# Designing a nanobody against a Lactobacillus glucose transporter subunit

The nanobody in this design run covers a largely hydrophobic surface on the PTS glucose transporter subunit IIA from Lactobacillus. A short helix presents proline and leucine, the following loop adds isoleucine and methionine, and a patch containing tyrosine and histidines lies alongside. Every structure and binding outcome described here comes from computation, and nothing has been measured.

Target sequence: MMNLFKKLLNKSNSLDIKNNEIITPLAGKIVNLETVSDPLFAQQIMGKTIAIKTNKISDIVNAPITGKIKALYPTGHAFGIESDSGLEVLVHIGIDTVNAKGKGFKILEHNQGERVKAGTPMVKVDFGKLSKTYDMLVFVVITKNIASKVEFKSLTEVEDNQIISI

Starting nanobody: QVQLVESGGGSAQPGGSLRLSCAVSGSTSSAKVDGWFRQAPGKQRELVARIIRPYGITNYADSVKGRFTISRDNGWNTVYLQSNSLKPEDSAVYYCNVQVSKSSRRSFTDYWGQGTQVTVSS

The predicted pose of the binder on its target:
């Protein structure tokens, strides 16, 4: 009985999340932006930002909102999604990781302009390999906000598919 | 190291338009952010618009959203501010800004132009 119920819950590859809700792209600990070495992120120049540190050697980074893939970098280090309401969220994986030239990143069956739901697997990341060279913080950035002004919750850590917006 | 020269300022009527240009030269390989700021007499310099070079992301002050557009040429040699639906409160000296990252300090070095005057009649 309990195992069948779990199987039914595990059939979905994505979540039914409202267009203005942001979920974490991966589980981990929230890092204070004052400790971040890249001023684009530390000073939130691109918009409201959280930084997430995983302790996993390998993980999948998921879509944080439902919408269209507005940017999908061929190196796999960053992608951006725009919701139907005009909310835009960038996920940036590591600092200076464009210089890895795709090593340690695998883009999972997606193209720019394609529609995805929040929680859809986007990029498989070898954090173990990449962390030998790069600071592997994962940034979630609201690059374009909407009139209701979406904000991030005040959290110290996040679990898989947790809603992180207010 | 980075030289910035603004042009395109001048007088306009309310509801008019001006296109400001900023010629950008020098050592720009580490430049990350281009911006337009403005300063009216007796006021602090304020952000008008910025564009983030790696991503093309733009930000605007609330007072200019929907009226002003920041853009650039393909080589980042010229940064523009298209200023439409001008109001008397837009009167100010407009400054071009380029922020160059300092990898060791979590900060930018700011470079500024000499400014160009925009005057909107009341």
């Amino acid at each position: 009985m309990m195992n069948l119920f779990k199987k039914l819950l595990n059939k979905s590859n994505s979540l039914d999340i409202k267009n203005n809700e942001i979920i974490t792209p991966l589980a981990g600990k929230i890092v204070n932006l004052e400790t971040v070495s890249d001023p684009l992120f530390a000073q939130q120049i691109m918009g409201k930002t959280i930084a997430i540190k995983t302790n996993k050697i390998s993980d999948i980074v998921n879509a944080p909102i439902t919408g269209k893939i507005k940017a999908l970098y061929p190196t796999g280090h960053a992608f951006g999604i725009e919701s139907d309401s005009g909310l835009e969220v960038l996920v940036h994986i590591g600092i200076d990781t464009v210089n890895a030239k795709g090593k340690g990143f695998k883009i999972l069956e997606h193209n720019q302009g394609e529609r995805v739901k929040a929680g859809t697997p986007m990029v498989k990341v070898d954090f173990g390999k990449l962390s030998k060279t790069y600071d592997m913080l994962v940034f979630v950035v609201i690059t374009k906000n909407i009139a209701s002004k979406v904000e991030f919750k005040s959290l110290t850590e996040v679990e898989d598919n947790q809603i992180i917006s207010i | 190291q980075v030289q910035l020269v603004e042009s395109g300022g001048g007088s306009a009527q309310p509801g008019g338009s001006l296109r400001l240009s900023c010629a950008v030269s020098g050592s720009t390989s580490s430049a990350k952010v281009d911006g337009w700021f403005r300063q009216a007499p007796g006021k602090q310099r304020e952000l008008v618009a910025r564009i983030i070079r790696p991503y093309g992301i733009t930000n605007y002050a609330d007072s200019v959203k929907g009226r002003f557009t920041i853009s650039r040429d393909n080589g980042w040699n010229t940064v523009y501010l298209q200023s439409n639906s001008l109001k008397p409160e837009d009167s100010a000296v407009y400054y071009c800004n380029v922020q160059v990252s300092k990898s060791s300090r979590r900060s930018f070095t700011d470079y500024w132009g000499q400014g160009t005057q925009v005057t909107v009649s009341s």

Residues are numbered sequentially along each chain, without an antibody numbering scheme. At the start, the binder's CDR2 supplies most of the interface. Its Ile52 rests against target Leu40, Ile45 and Met46, its Ile57 meets target Met46 and Thr143, and its Tyr55 touches target Met46 and hydrogen bonds to target His92. Binder Arg50, together with Val33 of CDR1, leans on target Ile45. In CDR3, Phe108 covers target Pro39, Leu40, Gln43 and Ile45, while Arg106 reaches target Val36 and Ser37.

## Design 1: positions 50 and 57

Mutating binder arginine 50 to serine and isoleucine 57 to tyrosine makes predicted affinity fall sharply, so the starting nanobody remains the running best. The variant cannot be placed reliably on the target, leaving only the old contacts to reason from. Serine may be too short to reach target Ile45, and tyrosine may be too bulky for the space beside target Met46 and Thr143.

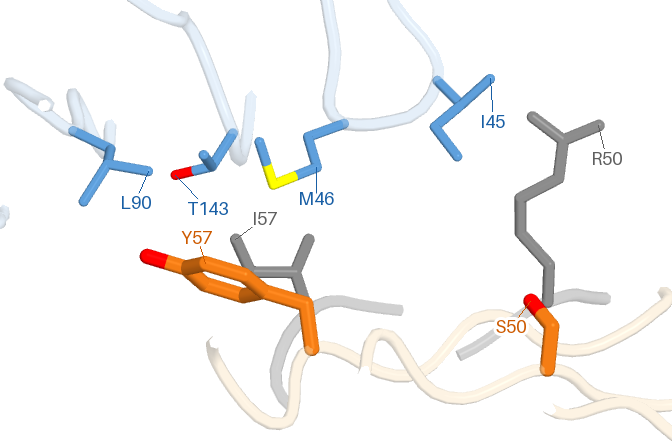
Binder arginine 50 to serine and isoleucine 57 to tyrosine, with old side chains in gray, new ones in orange, and target Ile45, Met46, Leu90 and Thr143 in blue. Each close-up shows one of several predicted models, with close polar atoms joined by dashes; the text goes by what most predictions agree on, which may be fewer bonds.

## Design 2: positions 55, 59 and 108

With tyrosine 55 to tryptophan, asparagine 59 to glycine and phenylalanine 108 to tryptophan, the nanobody is expected to be a weaker binder. Its Trp55 gives up target Met46 and His92 for a patch around target Tyr73, Phe79 and Leu90. Binder Trp108 keeps much the same neighbours, and Gly59 loses only marginal contacts.

The pose shifts, perhaps to accommodate the larger rings. Binder Lys32 gains salt bridges to target Asp38 and Asp96, but these do not rescue the design.

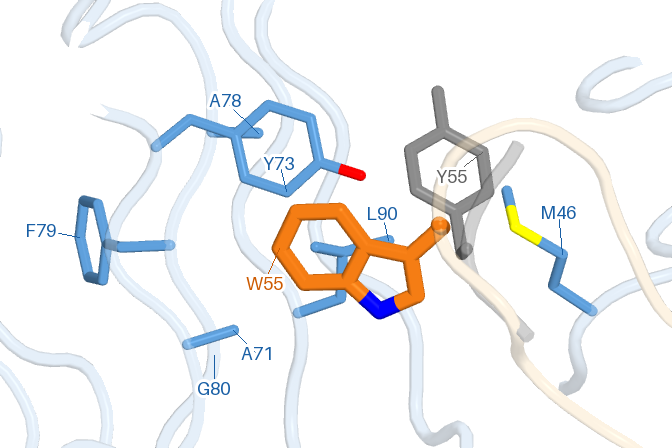
Binder tyrosine 55 to tryptophan, with target Met46, Ala71, Tyr73, Phe79 and Leu90.

## Design 3: positions 50, 106 and 108

The combination of arginine 50 to serine, arginine 106 to isoleucine and phenylalanine 108 to leucine is predicted to be deleterious. No dependable pose emerges. The original side chains touch the target between Val36 and Ile45, and making all of them smaller plausibly loosens the hold on that stretch.

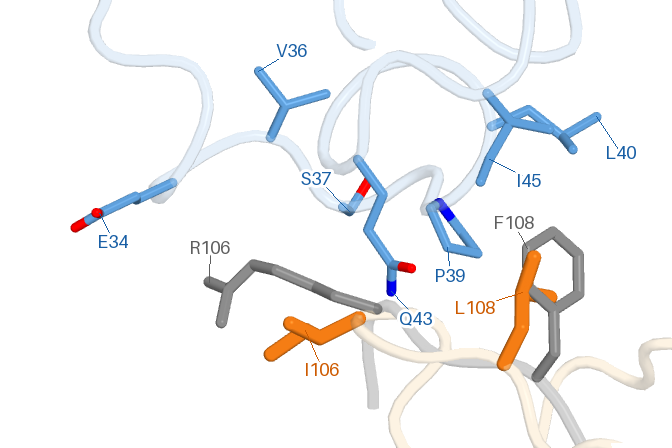
Binder arginine 106 to isoleucine and phenylalanine 108 to leucine, with target Val36, Ser37, Pro39, Leu40, Gln43 and Ile45.

## Design 4: positions 54 and 99

Changing proline 54 to leucine and glutamine 99 to lysine makes predicted affinity rise, and both mutations enter the running best. Binder Leu54 only grazes target His92, and binder Lys99 has no consistent partner. The visible change is at binder Tyr55, which leaves target Met46 and adds a hydrogen bond to target His77. It now links both target histidines while lying against target Tyr73 and Leu90.

Removing proline's backbone constraint may let the neighbouring tyrosine settle differently, although neither mutation is tested alone.

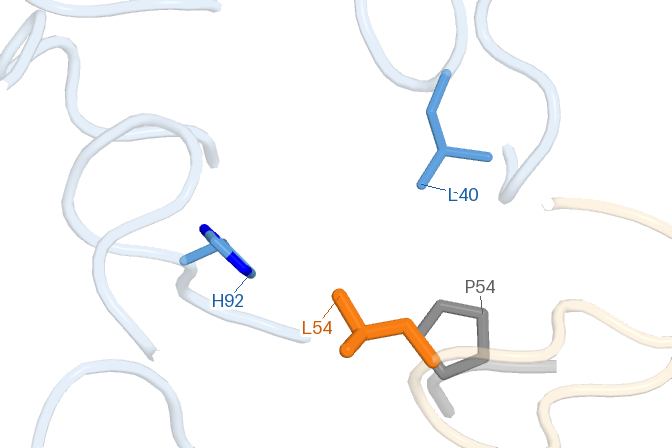
Binder proline 54 to leucine, with target Leu40 and His92.

## Design 5: positions 55, 106 and 108

After tyrosine 55 to phenylalanine, arginine 106 to asparagine and phenylalanine 108 to valine, the modelled interface deteriorates severely. Lacking a hydroxyl, binder Phe55 loses the hydrogen bonds to target His77 and His92. Binder Asn106 hardly reaches target Ser37, and the pose shifts.

Target Leu40 loses contact with both binder Ile52 and the smaller Val108. Uncovering this hydrophobic residue may cost more than is recovered by new hydrogen bonds to the backbone of target Met46 and Thr143.

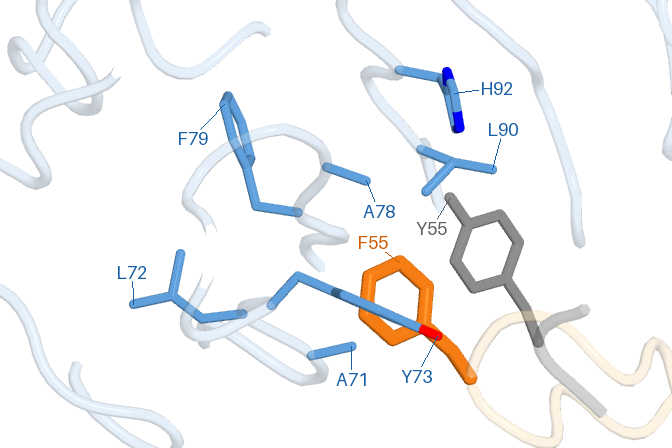
Binder tyrosine 55 to phenylalanine, with target Tyr73, Ala78, Phe79, Leu90 and His92.

## Design 6: positions 52 and 55

Isoleucine 52 to valine with tyrosine 55 to aspartate is expected to give a weaker binder. Its Val52 keeps target Leu40 but loses target Ile45 and Met46. Its Asp55 still hydrogen bonds to both target histidines and touches target Val98, but the ring's packing against target Tyr73 and Leu90 is gone. This suggests that the hydrogen bonds alone cannot make up for lost nonpolar contact.

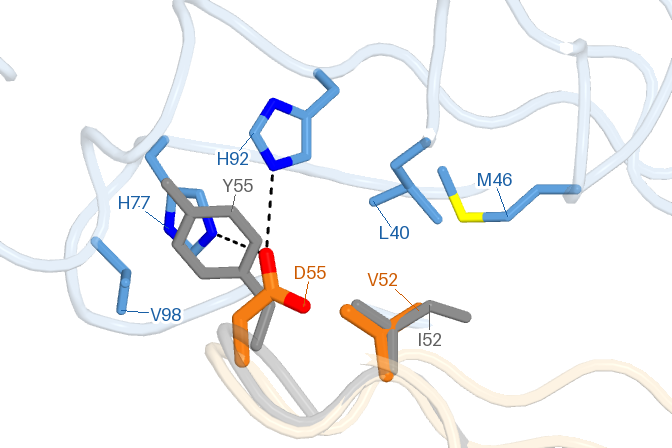
Binder isoleucine 52 to valine and tyrosine 55 to aspartate, with the old binder laid onto the new pose beside target Leu40, Met46, His77, His92 and Val98.

## Design 7: positions 50, 52 and 59

This design combines arginine 50 to lysine, isoleucine 52 to proline and asparagine 59 to leucine, and predicted affinity falls. Binder Lys50 reproduces arginine's packing and hydrogen bond to the backbone of target Ile45, while binder Leu59 gains target Met46 and Thr143. However, binder Pro52 retains only target Met46, and binder Tyr55 loses its bond to target His77. Proline is a plausible cause, since it covers less surface and can distort the loop.

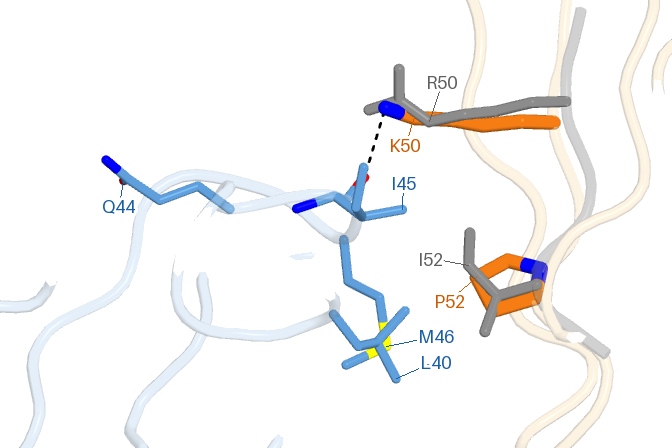
Binder arginine 50 to lysine and isoleucine 52 to proline, with target Leu40, Gln44, Ile45 and Met46.

## Design 8: positions 52 and 107

Together, isoleucine 52 to tyrosine and serine 107 to aspartate are predicted to be strongly deleterious. Both new side chains form hydrogen bonds, Tyr52 to the backbone of target Ile45 and Asp107 to target Gln43. Yet Tyr52 loses target Leu40, and binder Arg50 loses both its packing and its bond at target Ile45. The large ring appears to displace a neighbour, so its hydrogen bond merely replaces an existing one.

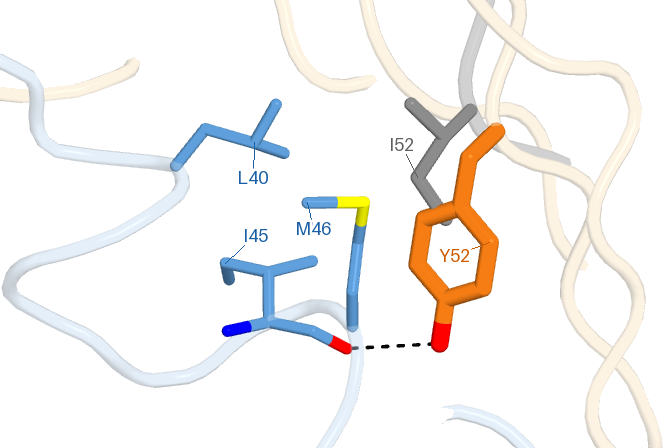
Binder isoleucine 52 to tyrosine, with target Leu40, Ile45 and Met46.

## Design 9: positions 55, 59 and 101

With tyrosine 55 to arginine, asparagine 59 to phenylalanine and serine 101 to aspartate, predicted affinity falls steeply. The pose is too uncertain to assign new contacts. A flexible, charged arginine may suit the site by target Tyr73 and Leu90 poorly, and aspartate would put a charge where binder Ser101 meets the nonpolar target Pro39.

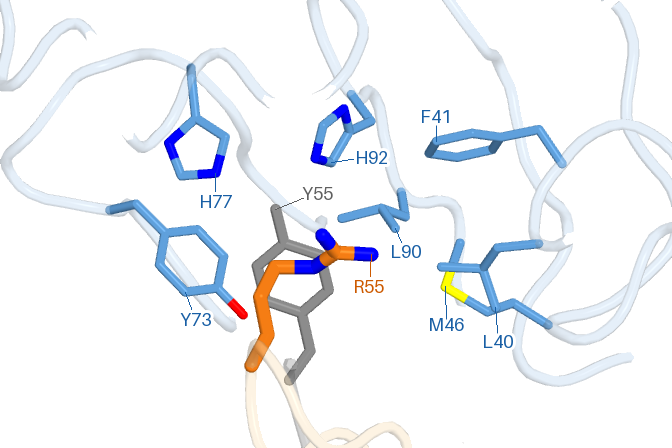
Binder tyrosine 55 to arginine, with target Met46, Tyr73, His77, Leu90 and His92.

## Design 10: positions 55, 105 and 108

A nanobody carrying tyrosine 55 to serine, arginine 105 to tryptophan and phenylalanine 108 to glycine is expected to be a much weaker binder. It finds no convincing position on the target. The likely reason is the simultaneous loss of the ring beside the target histidines and the ring over target Pro39 and Leu40. Tryptophan at a previously peripheral position does not compensate.

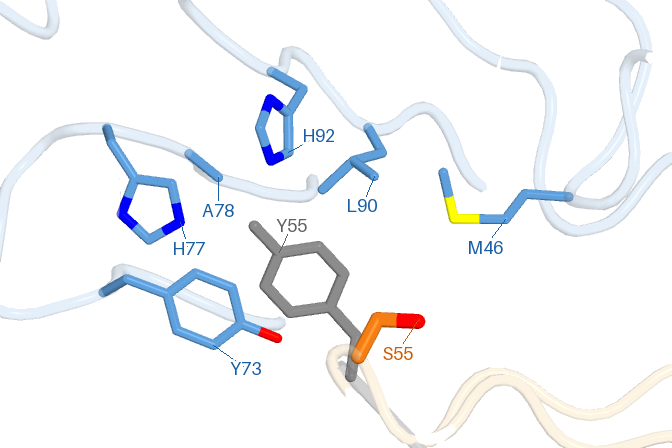
Binder tyrosine 55 to serine, with the variant laid onto the earlier design's pose beside target Tyr73, His77, Leu90 and His92.

## Design 11: positions 55 and 107

On mutating tyrosine 55 to leucine and serine 107 to aspartate, the modelled interface deteriorates. Binder Leu55 nestles against target Met46, Tyr73 and Leu90 but cannot hydrogen bond to the histidines. Binder Asp107 again bonds to target Gln43. Read alongside design 6, this suggests that aspartate and leucine each replace only part of tyrosine's role, though the accompanying mutations may contribute.

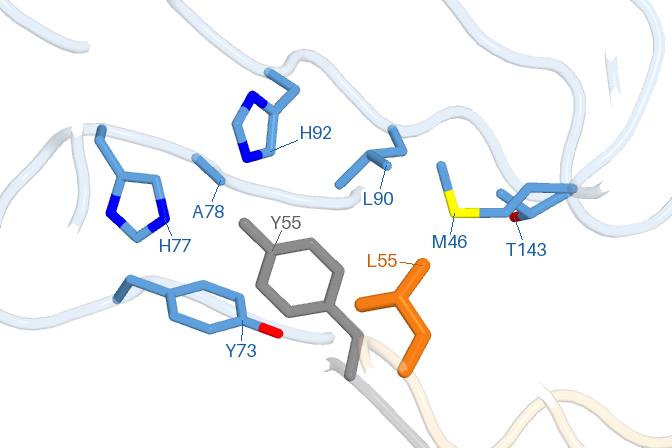
Binder tyrosine 55 to leucine, with target Met46, Tyr73, His77, Leu90 and His92.

## Design 12: positions 52, 55 and 107

The set of isoleucine 52 to valine, tyrosine 55 to phenylalanine and serine 107 to asparagine is predicted to be roughly neutral, and the running best stays. Binder Phe55 loses the histidine bonds but sits among target Ala71, Tyr73, Ala78 and Leu90. Binder Val52 holds target Leu40 and Met46, binder Leu54 gains target Leu40, and Asn107 remains at the fringe.

Phenylalanine can therefore be tolerated at position 55. The large loss in design 5 may owe more to its CDR3 mutations, or to their combination with it.

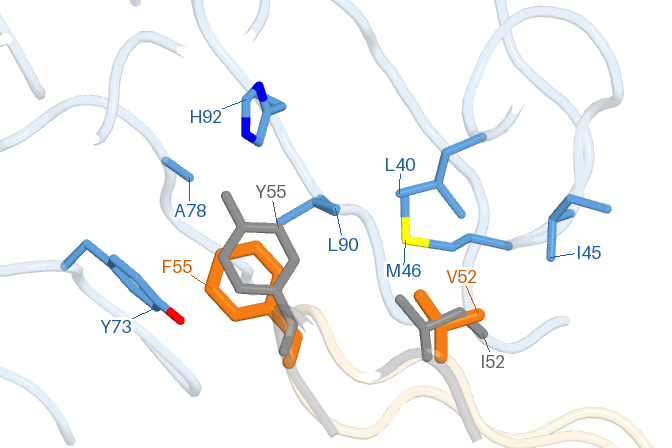
Binder isoleucine 52 to valine and tyrosine 55 to phenylalanine, with target Leu40, Met46, Tyr73, Ala78 and Leu90.

## Design 13: positions 52, 101 and 105

With isoleucine 52 to valine, serine 101 to isoleucine and arginine 105 to glycine, the nanobody is expected to be a stronger binder, and all three mutations join the running best. Its Val52 keeps target Leu40 and Met46 while releasing target Ile45. Its Ile101 meets target Pro39 as serine did, and its Gly105 only brushes the target.

Isoleucine may be a better nonpolar partner for the proline ring, and glycine may relax CDR3, but the contacts do not single out a cause.

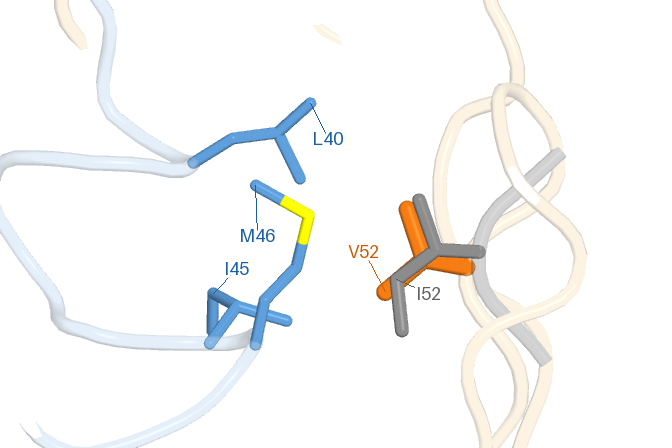
Binder isoleucine 52 to valine, with target Leu40, Ile45 and Met46.

## Design 14: positions 50, 55 and 108

Introducing arginine 50 to glutamine, tyrosine 55 to isoleucine and phenylalanine 108 to tyrosine is predicted to be highly deleterious. Binder Ile55 trades the ring's packing and histidine bonds for contact with target Met46 and a backbone hydrogen bond to target Tyr73. Binder Gln50 and Tyr108 bond to the backbone of target Ile45 and Leu40, respectively, but no longer pack against those residues. Polar contacts again seem a poor exchange for hydrophobic cover.

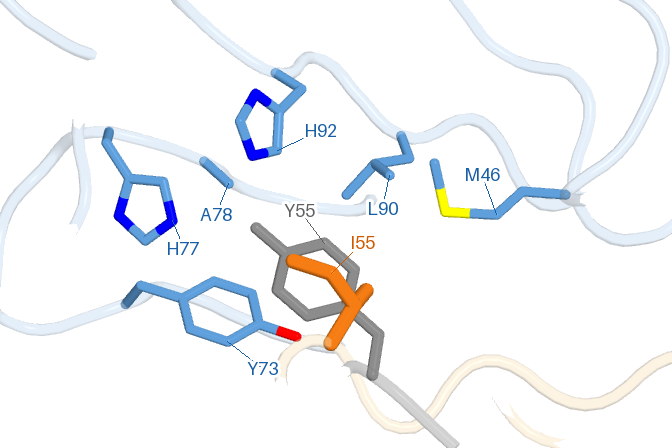
Binder tyrosine 55 to isoleucine, with target Met46, Tyr73, His77, Leu90 and His92.

## Design 15: positions 33, 105 and 106

The mutations here are valine 33 to alanine, glycine 105 to aspartate and arginine 106 to tyrosine, and predicted affinity falls. Target Ile45 is scarcely reached by binder Ala33 and also loses binder Arg50. In CDR3, Asp105 has no lasting contact and Tyr106 only skims target Ser37 and Pro39. Reduced cover of target Ile45 is one reasonable explanation.

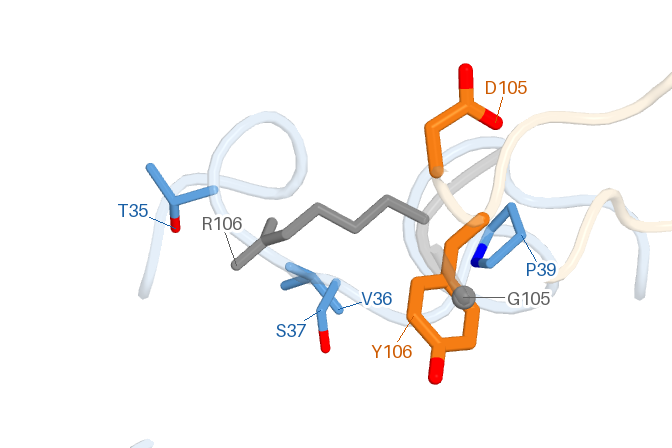
Binder glycine 105 to aspartate and arginine 106 to tyrosine, with target Thr35, Val36, Ser37 and Pro39.

## Design 16: positions 31, 32 and 34

After alanine 31 to valine, lysine 32 to glutamine and aspartate 34 to methionine, the modelled interface improves, and this becomes the running best. None of the new CDR1 residues contacts the target consistently. Elsewhere, binder Leu54 gains target Met46 and binder Tyr55 gains target Ala78, while binder Phe108 releases target Ile45. The effect is presumably indirect, perhaps through the way CDR1 supports the other loops.

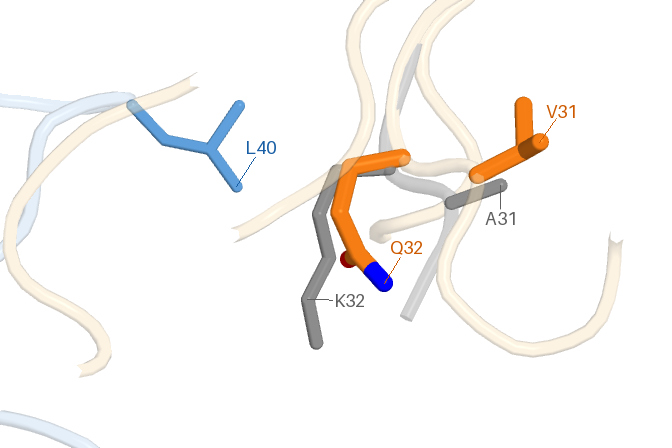
Binder alanine 31 to valine and lysine 32 to glutamine, with target Leu40.

## The resulting nanobody

Design 16 is the overall best, combining its own mutations with those of designs 4 and 13. It is expected to be a much stronger binder than the starting nanobody, and its interface is predicted with confidence.

Final sequence: QVQLVESGGGSAQPGGSLRLSCAVSGSTSSVQVMGWFRQAPGKQRELVARIVRLYGITNYADSVKGRFTISRDNGWNTVYLQSNSLKPEDSAVYYCNVKVIKSSGRSFTDYWGQGTQVTVSS

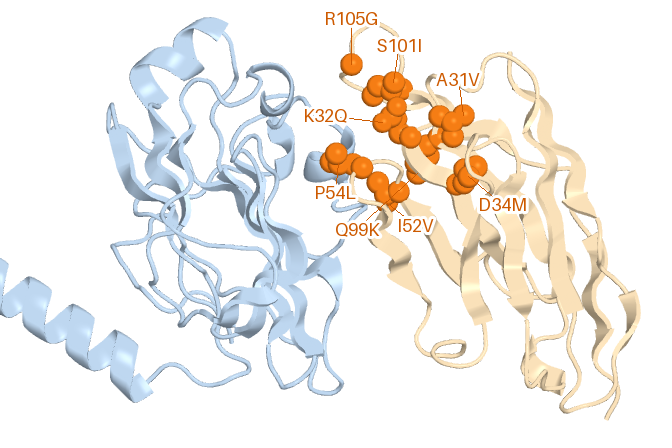
The whole final complex, with the target in pale blue, the binder in pale orange and side chains that differ from the start as orange spheres.

## What this target wants from a binder

The predictions favor nonpolar cover over target Pro39, Leu40, Ile45 and Met46. Binder Ile101 and Phe108 cover the proline, Val52, Leu54 and Phe108 the leucine, and Val52, Leu54 and Ile57 the methionine. Binder Val33, Arg50 and Lys99 meet the isoleucine. At the edge, binder Asp62 forms a salt bridge with target Lys149, although binder Lys65 puts a like charge nearby.

At binder position 55 they favor tyrosine, whose ring fits against target Tyr73, Ala78 and Leu90 while its hydroxyl can bond to target His77 and His92. Phenylalanine is tolerated in one setting. Binder position 52 suits a compact branched side chain, valine or isoleucine.

Because the mutations always come in groups, individual preferences remain inferences. With that caution, the predictions favor keeping binder Arg50 and Phe108, and avoiding proline or tyrosine at 52 and tryptophan or nonaromatic residues at 55. Above all, they argue against giving up hydrophobic packing to gain a hydrogen bond.